# Side-chain swaps in a minibinder against an OmpR/PhoB-type domain-containing protein

The target was an OmpR/PhoB-type domain-containing protein from Actinomycetes, possibly a single domain of it. The site was a largely helical surface with small, hydrophobic and charged side chains, and the design was a 64-residue minibinder. All structures and binding outcomes described here were computed, not measured.

Target sequence: MRYEILGPLRVVDGDDVLTISAHKMEVLLATLLIRSGQVVSLDQLITEIWNHDPPKRATAALYVYVSQLRKLLSGGGRATSPIRTRTPGYQLCPGDDELDLEQFQDLVNAGRQATRAGRHEQAVAAYREALGLWRGPVLSELRDGPIVTGFVSWLEEVRLECSEKLVESSLALGWHREVVGFLYAQITEHPLHEAFYRQLMQALYRSERRADALNVYQIARTTLREQLGLEPGRALRETQQSILVADERLDVRTAV

Starting binder: FSDLEIFEDLFSAFLRSKNKDLKLAIFKNMLRLAKRSGSPKIKKAFKKFEKYFLKFLKKLKKKK

Predicted structure:
């Protein structure tokens, strides 16, 4: 069985996508998957599912959702449910099941190791595959409680790092033209993330598109002023200044 | 990422962006990609995009 949380929650049993009949069952499963191998207490689960408005018999409702999930996940001839009772709550023990989150983390670690070794082509491949596991925003429509919200915030920061490292390794390989389109999409999705603007300016400059690079700086400056009341940071300002004076430090061998 | 995937990401970004300067920059890059590629799939996708760009241009002309 495969669990997928790098997008809308999805459970795949062989070729079949399993249907989870209730939103609160999805929240319960997502919470246990995020904390895979850890005990999540009844109180934590109740808070995650109902927040500050639990029903009078919240514990009884939770038992029903656990029973229903156990039935759903016991398909395919399992001897025991992956959802275990572990006082003071429940624990998901995946066994041989796959989780896209673990695959993502392994690929990110492989990309980091390749980067440290100066193996930029391997780093690009690992980071690209890691990003390819994403089907959309993490656990979309399930982010009501503190466990899912906090985890999603952290994991989306890891996704941003992955995108930055993908681009940095690509630039080290002289693949500046290849990352321009990706970076324009990234600054649209993350308009306050200054690193993507700096990388895009760098890629455009190396692509002999100096005027376009300066235009990207102005887009960043306008966006930061309008949304945050801030000026661009040092790294972005220094990149603009280097482009204005045609500084050779922006070339492939001097880019970092 | 293939040229088609990049083109489709830029198309989505164009539709989502509220920044007119960024929309113009995205269009310029979509046009460069369509010219460079020679792909029939990208040319077909660019034809679908043209109506959205023309609508955007009408908005720019009225503000001038």
């Amino acid at each position: 069985m495969r669990y997928e949380i790098l997008g809308p929650l999805r459970v795949v049993d062989g070729d079949d996508v399993l249907t989870i009949s209730a939103h609160k069952m999805e929240v319960l499963l997502a919470t246990l998957l995020i904390r895979s191998g850890q005990v999540v207490s009844l109180d934590q689960l109740i808070t995650e599912i109902w927040n500050h408005d639990p029903p009078k018999r919240a514990t009884a409702a939770l038992y029903v959702y656990v029973s229903q999930l156990r039935k759903l996940l016991s398909g395919g001839g399992r001897a025991t449910s992956p959802i275990r009772t572990r006082t003071p709550g429940y624990q998901l023990c995946p066994g041989d099941d796959e989780l896209d989150l673990e695959q993502f983390q392994d690929l990110v670690n492989a990309g980091r190791q390749a980067t440290r070794a100066g193996r930029h082509e391997q780093a690009v491949a690992a980071y690209r595959e890691a990003l390819g596991l994403w089907r959309g925003p993490v656990l979309s429509e399930l982010r009501d409680g503190p466990i899912v919200t906090g985890f999603v915030s952290w994991l989306e920061e890891v996704r941003l790092e992955c995108s930055e490292k993908l681009v940095e390794s690509s630039l080290a390989l002289g693949w500046h033209r290849e990352v321009v389109g990706f970076l324009y999409a990234q600054i649209t999705e993350h308009p306050l993330h200054e690193a993507f603007y700096r990388q895009l300016m760098q890629a455009l400059y190396r692509s002999e598109r100096r005027a376009d690079a300066l235009n990207v700086y102005q887009i960043a400056r306008t966006t930061l002023r309008e949304q945050l009341g801030l000026e661009p940071g040092r790294a972005l300002r220094e990149t603009q200044q280097s482009i204005l004076v045609a500084d050779e430090r922006l070339d492939v061998r001097t880019a970092v | 990422f293939s040229d088609l995937e990049i083109f489709e990401d830029l198309f989505s970004a164009f539709l989502r962006s509220k920044n007119k300067d960024l929309k113009l920059a995205i269009f310029k890059n979509m046009l460069r990609l369509a010219k460079r590629s020679g792909s029939p799939k990208i040319k077909k996708a660019f034809k679908k995009f043209e109506k959205y760009f023309l609508k955007f241009l009408k908005k720019l002309k009225k503000k001038k």

Residues numbered above 100 belong to the target, and all others to the binder. At the start, the binder's first helix lay along target G181, T188 and E189, and its second against Y184, R209, D212 and I219. Each variant was made from, and compared with, the best design so far, called the incumbent.

## 1. A25W+I26L

The A25W+I26L variant's predicted affinity was far lower than the starting design's. In the second helix, A25 had rested against target Y184, while I26 only grazed T188. The variant could not be placed with confidence, so its contacts were unknown. Tryptophan may have been too large for the space beside Y184, although the leucine could also have contributed.

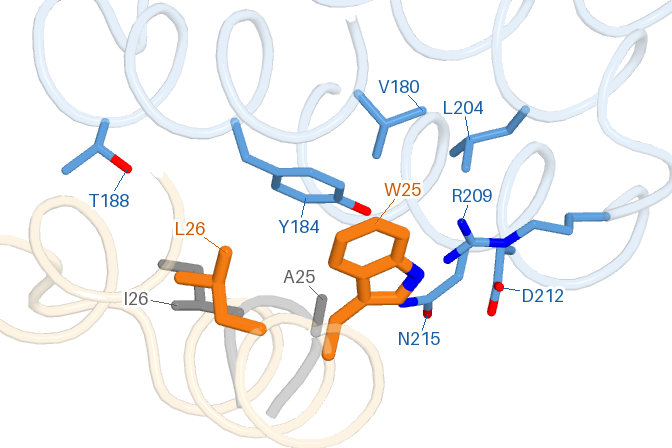
A25W+I26L near target Y184, T188 and R209, with old side chains in gray, new ones in orange and target residues in blue. In every panel, a dashed line is a polar contact in that particular model; a bond that most other predictions lack is treated as absent in the text.

## 2. I6N+F14W

Under I6N+F14W, the modelled interaction was favoured, and this variant became the incumbent. In the first helix, I6 had packed on target G181, whereas N6 hydrogen-bonded to the backbone of E178 and G181. Glycine leaves the main chain accessible, which plausibly suited an amide. Position 14 had no lasting target contact with either ring. Elsewhere, binder E5 gained a salt bridge with R128, A13 reached A185, and I26 met Y184.

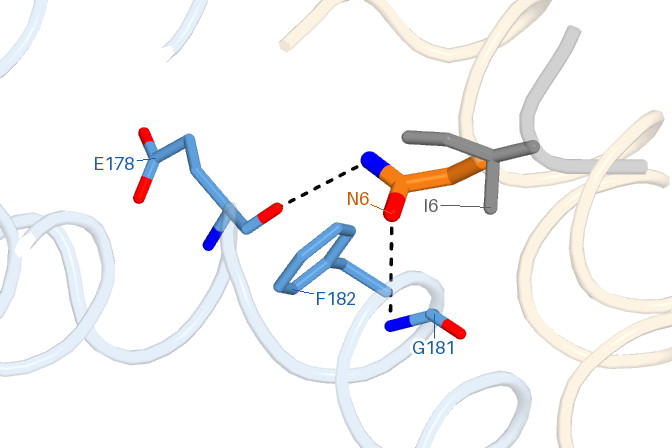
I6N beside target E178, G181 and F182.

## 3. E5L+D21E

E5L+D21E brought a predicted loss of affinity and was dropped. Leucine at position 5 gave up the salt bridge with target R128 and found no steady contact in its place. E21, in the second helix, lay against I219 just as the shorter aspartate had. The missing charge pair was therefore the likelier cause.

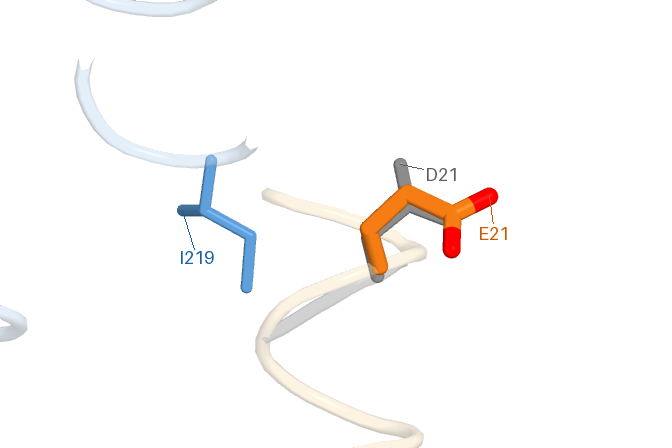
D21E beside target I219.

## 4. L22F+R32Q

With L22F+R32Q in place, binding was expected to decrease, so the incumbent stayed. L22 had nestled against target Y184, I187 and T188; phenylalanine kept Y184 and I187 but traded T188 for I219. Q32 replaced a like-charge encounter with R209 by a hydrogen bond. Binder D9 and K28 gained packing on G181 and D212 respectively, but A13 came away from A185 and T188. The larger ring may have shifted how the helices sat.

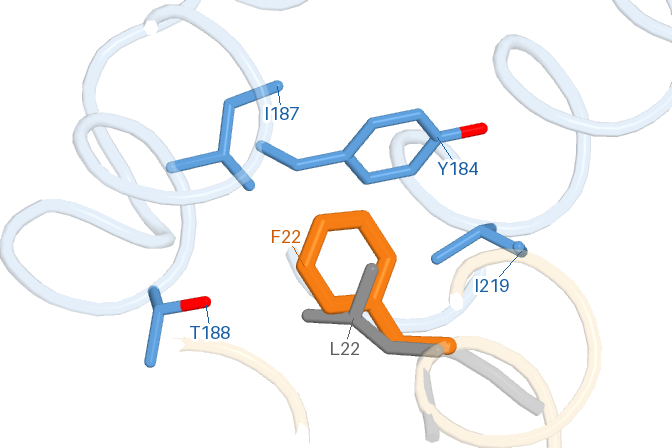
L22F among target Y184, I187, T188 and I219.

## 5. N29Q+R36E

With N29Q+R36E, the modelled complex seemed more loosely bound, and neither swap was kept. Q29 preserved asparagine's packing on target Y184 and hydrogen bond to R209, and also reached V180. E36 removed a positive charge near R177 but formed no stable salt bridge. Meanwhile, the first helix lost the E5–R128 pair and the bond from N6 to the G181 backbone, which may have outweighed any local benefit.

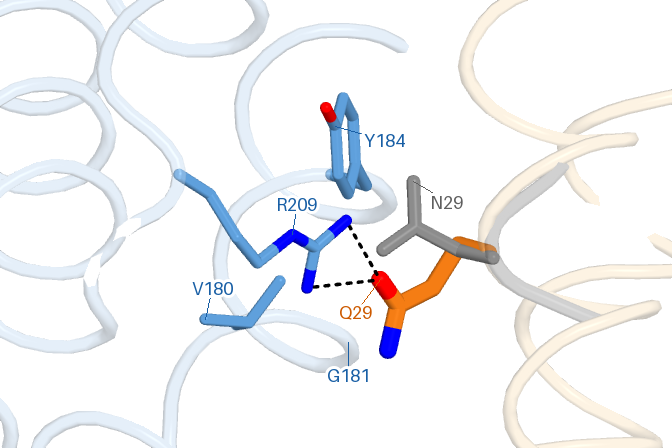
N29Q near target V180, G181, Y184 and R209.

## 6. F1W+S17L

The computed affinity of F1W+S17L fell far below the incumbent's, and the variant was set aside. F1, at the binder's N-terminus, had packed among target R128, L166, E178, V179 and F182. S17, in the loop after the first helix, had only brushed T188. No reliable pose emerged, so it remained unclear whether tryptophan had overfilled its niche or leucine had disturbed the loop.

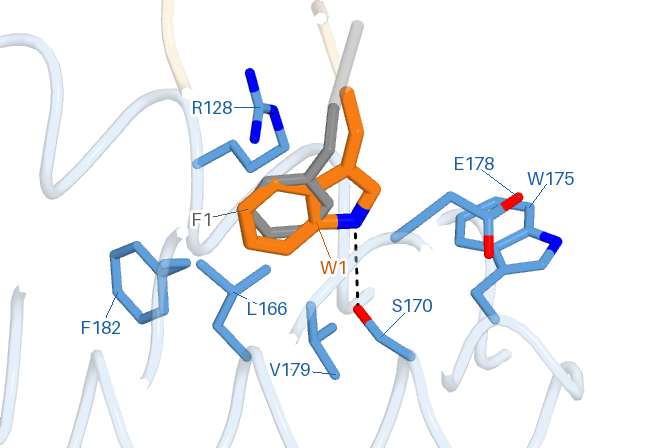
F1W among target R128, L166, E178, V179 and F182.

## 7. F1L+R36V

Under F1L+R36V, the predicted interaction was strongly disfavoured, and the incumbent held. Leucine at position 1 touched only target R128, losing L166, E178, V179 and F182. V36 ended the like-charge approach to R177 without making a contact of its own, and binder D21 left I219. The losses at position 1 suggested that leucine could not replace a broad, flat ring, although the valine's share was not isolated.

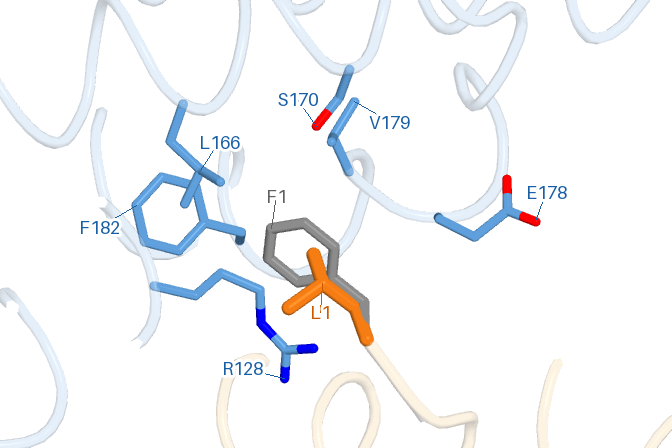
F1L near target R128, L166, V179 and F182.

## 8. D9F+N29S

D9F+N29S gave a predicted gain in affinity and became the incumbent. D9 had only skimmed target G181, F182 and A185, whereas F9 packed against them all. This nonpolar patch plausibly suited an aromatic ring better than a carboxylate. The smaller S29 retained both the Y184 packing and the hydrogen bond to R209. Binder N6 added a bond to the F182 backbone, while F1 lost E178 and V179. The new packing was an appealing explanation, but neither swap was tested alone.

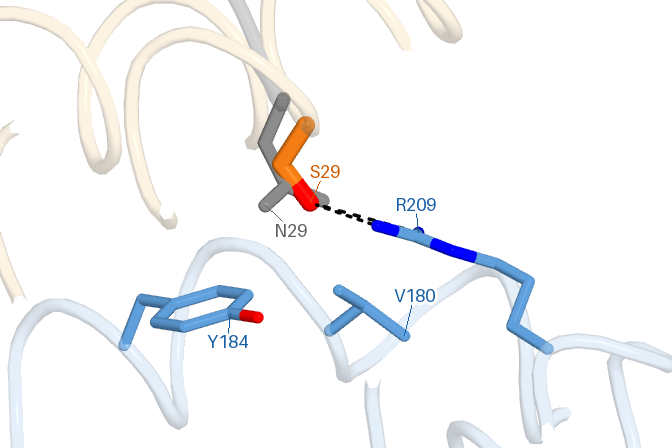
N29S beside target V180, Y184 and R209.

## 9. F1R+F9N

Once F1R+F9N was introduced, binding was expected to weaken, and the variant was rejected. R1 made no sustained contact where phenylalanine had met target R128, L166 and F182; a positive side chain was probably ill suited beside R128. N9 kept G181 but lost F182 and A185. Binder N6 also lost its packing on G181 and its backbone bonds to E178 and F182, suggesting that one or both rings had helped position it.

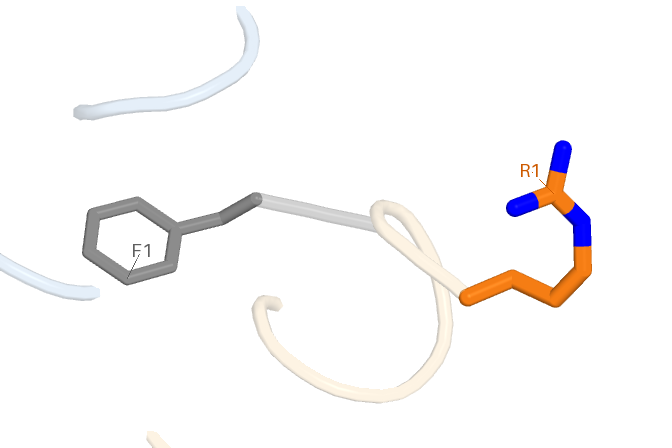
F1R, with the old binder laid onto the new pose and no target residue close enough to be drawn.

## 10. L22V+A25K

With L22V+A25K, the complex was predicted to be much more loosely bound, so both swaps were discarded. L22 had contacted target Y184, I187, T188 and I219, and A25 had sat against Y184. The variant's placement was too uncertain to assign contacts. Valine may have fallen short of the hydrophobic patch, and lysine, like tryptophan earlier, may have crowded position 25.

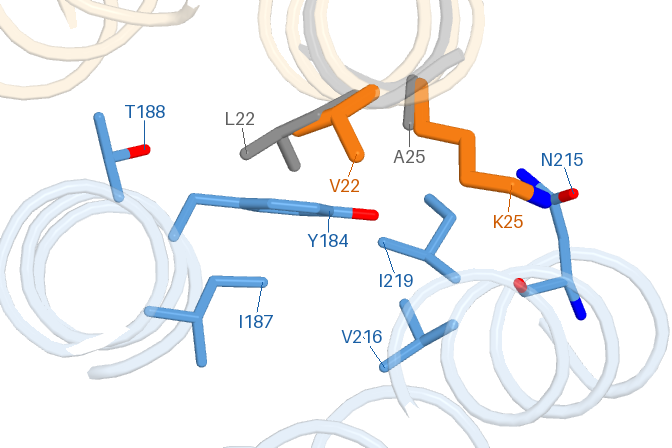
L22V+A25K, laid onto the earlier design's pose, near target Y184, I187, T188 and I219.

## 11. I26N+S29I

The I26N+S29I variant's modelled affinity was far lower than the incumbent's, and it went no further. N26 left target Y184 to pack on and hydrogen-bond with T188. I29 still touched Y184 but had no hydroxyl to bond with R209. Binder L10 gained A185 and S17 engaged T188, yet N6 lost its backbone bonds to E178 and G181, and F9 lost G181. The binder appeared to have shifted, with the new contacts a poor exchange for the old.

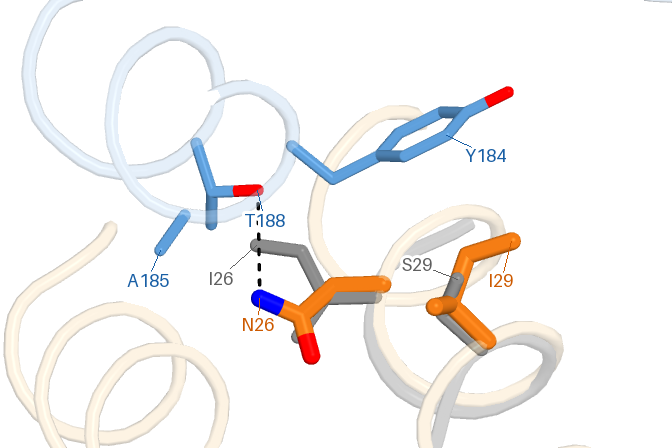
I26N+S29I near target Y184, A185 and T188, with the old binder laid onto the new pose.

## 12. E5D+R32Y

Under E5D+R32Y, the predicted interaction was essentially unaffected, so the incumbent remained. The shorter D5 still formed a salt bridge with target R128. R32 had packed on R209 despite their like charges and had paired with D212. Tyrosine kept the packing but removed both the repulsion and the salt bridge, effects that may have roughly cancelled.

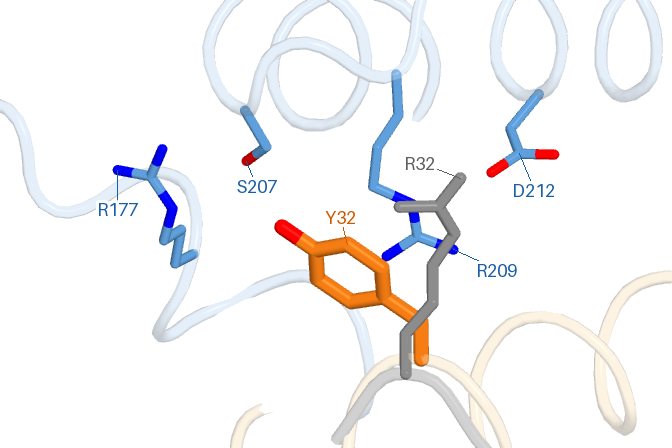
R32Y near target R177, S207, R209 and D212.

## 13. R32Y+F49A

R32Y+F49A produced a predicted affinity gain and took over as the incumbent. Y32 again packed on target R209, without arginine's repulsion or its bridge to D212. Position 49, in the third helix, had no steady target contact before or after, and binder L22 lost I219. The contacts did not explain why this pair outperformed E5D+R32Y. Either F49A helped indirectly or E5D had masked a benefit of the tyrosine.

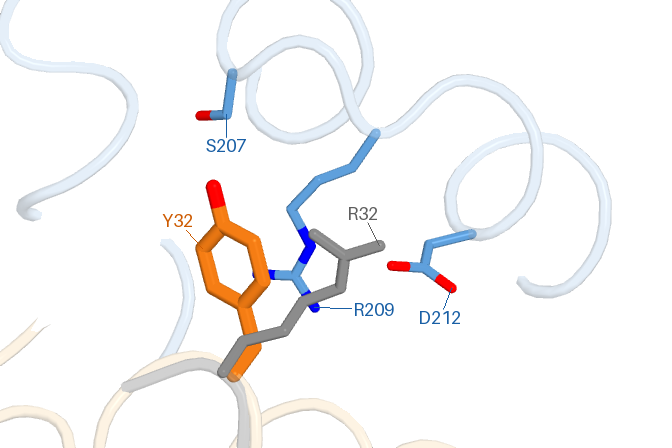
R32Y beside target S207, R209 and D212.

## 14. L10Y+D21N

Once L10Y+D21N was made, binding was expected to decrease, and the incumbent was retained. Y10 kept leucine's contacts with target G181 and Y184 and extended to V180, while N21 stayed against I219. However, binder K28 lost its packing and salt bridge with D212, and S29 lost Y184. The bulkier tyrosine may have nudged the second helix away, although removing the charge at position 21 could also have mattered.

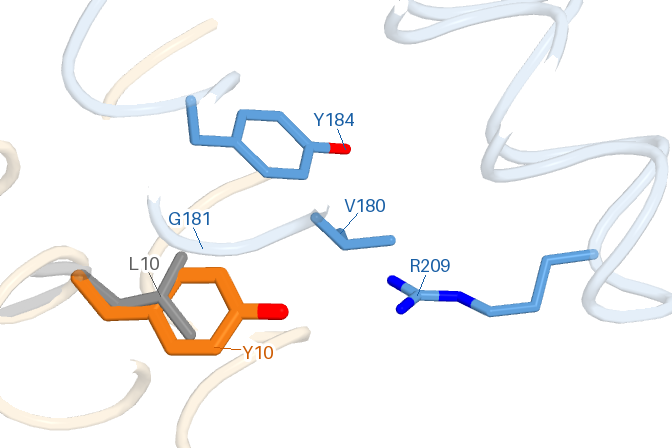
L10Y near target V180, G181, Y184 and R209.

## 15. N6Q+R16K

With N6Q+R16K, the modelled complex seemed about as tightly bound, and the swaps were not adopted. Q6 still hydrogen-bonded to the backbone of target E178 and G181, took V180 in place of F182, and moved its packing from G181 to E178 and V179. K16 preserved arginine's salt bridge with E189. Both positions apparently tolerated a change of shape that conserved their chemistry.

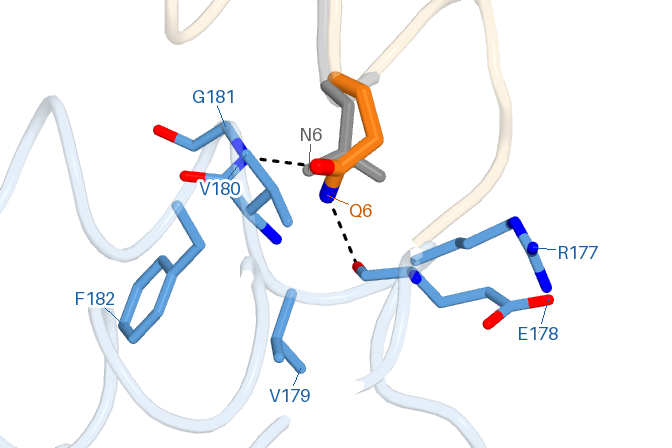
N6Q beside target E178, V179, V180, G181 and F182.

## 16. R16N+I26M

The R16N+I26M variant's predicted affinity was about the same as the incumbent's, which stayed in place. N16 lost the salt bridge with target E189, while M26 packed on Y184 as isoleucine had. The salt bridge thus appeared dispensable, unless methionine had compensated for its loss.

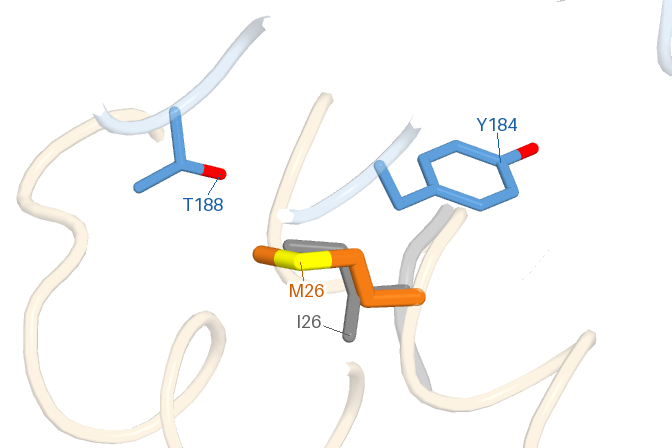
I26M beside target Y184 and T188.

## What this target wants from a binder

The best design was variant 13, carrying I6N+D9F+F14W+N29S+R32Y+F49A. Its predicted binding was far better than the starting design's, and its interface was modelled with confidence.

Final binder: FSDLENFEFLFSAWLRSKNKDLKLAIFKSMLYLAKRSGSPKIKKAFKKAEKYFLKFLKKLKKKK

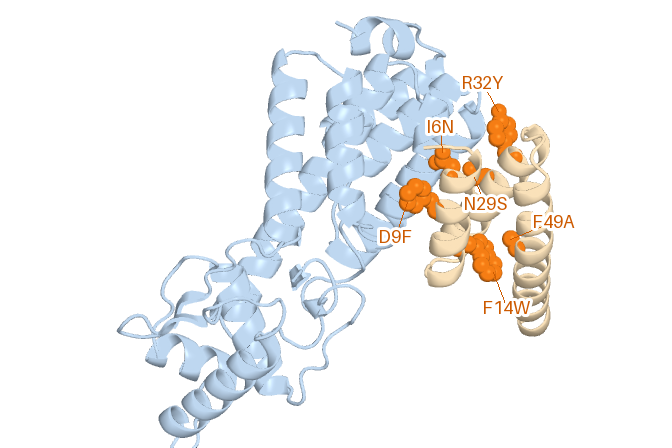
The whole final complex, with the target in pale blue, the binder in pale orange and side chains that differ from the start as orange spheres.

Because swaps came in pairs, these preferences were inferences. Along the binder's N-terminus and first helix, the predictions favoured phenylalanine at position 1, against target R128, L166 and F182, and again at 9, over G181, F182 and A185. They favoured an acid at 5 for R128 and an amide at 6 for the backbone around G181. Position 16's positive charge seemed optional.

Around target Y184, the predictions favoured modest nonpolar side chains: leucine at binder positions 10 and 22, alanine at 25, and isoleucine or methionine at 26. Toward R209 and D212, they favoured a small hydrogen-bonding residue at 29 and retention of K28's salt bridge, with tyrosine suitable at 32.

They disfavoured variants that added bulk at 10, 22 or 25, shortened L22, replaced F1, or made 26 polar and 29 hydrophobic. Above all, they favoured keeping both helices seated, since new local contacts repeatedly failed to make up for losses elsewhere.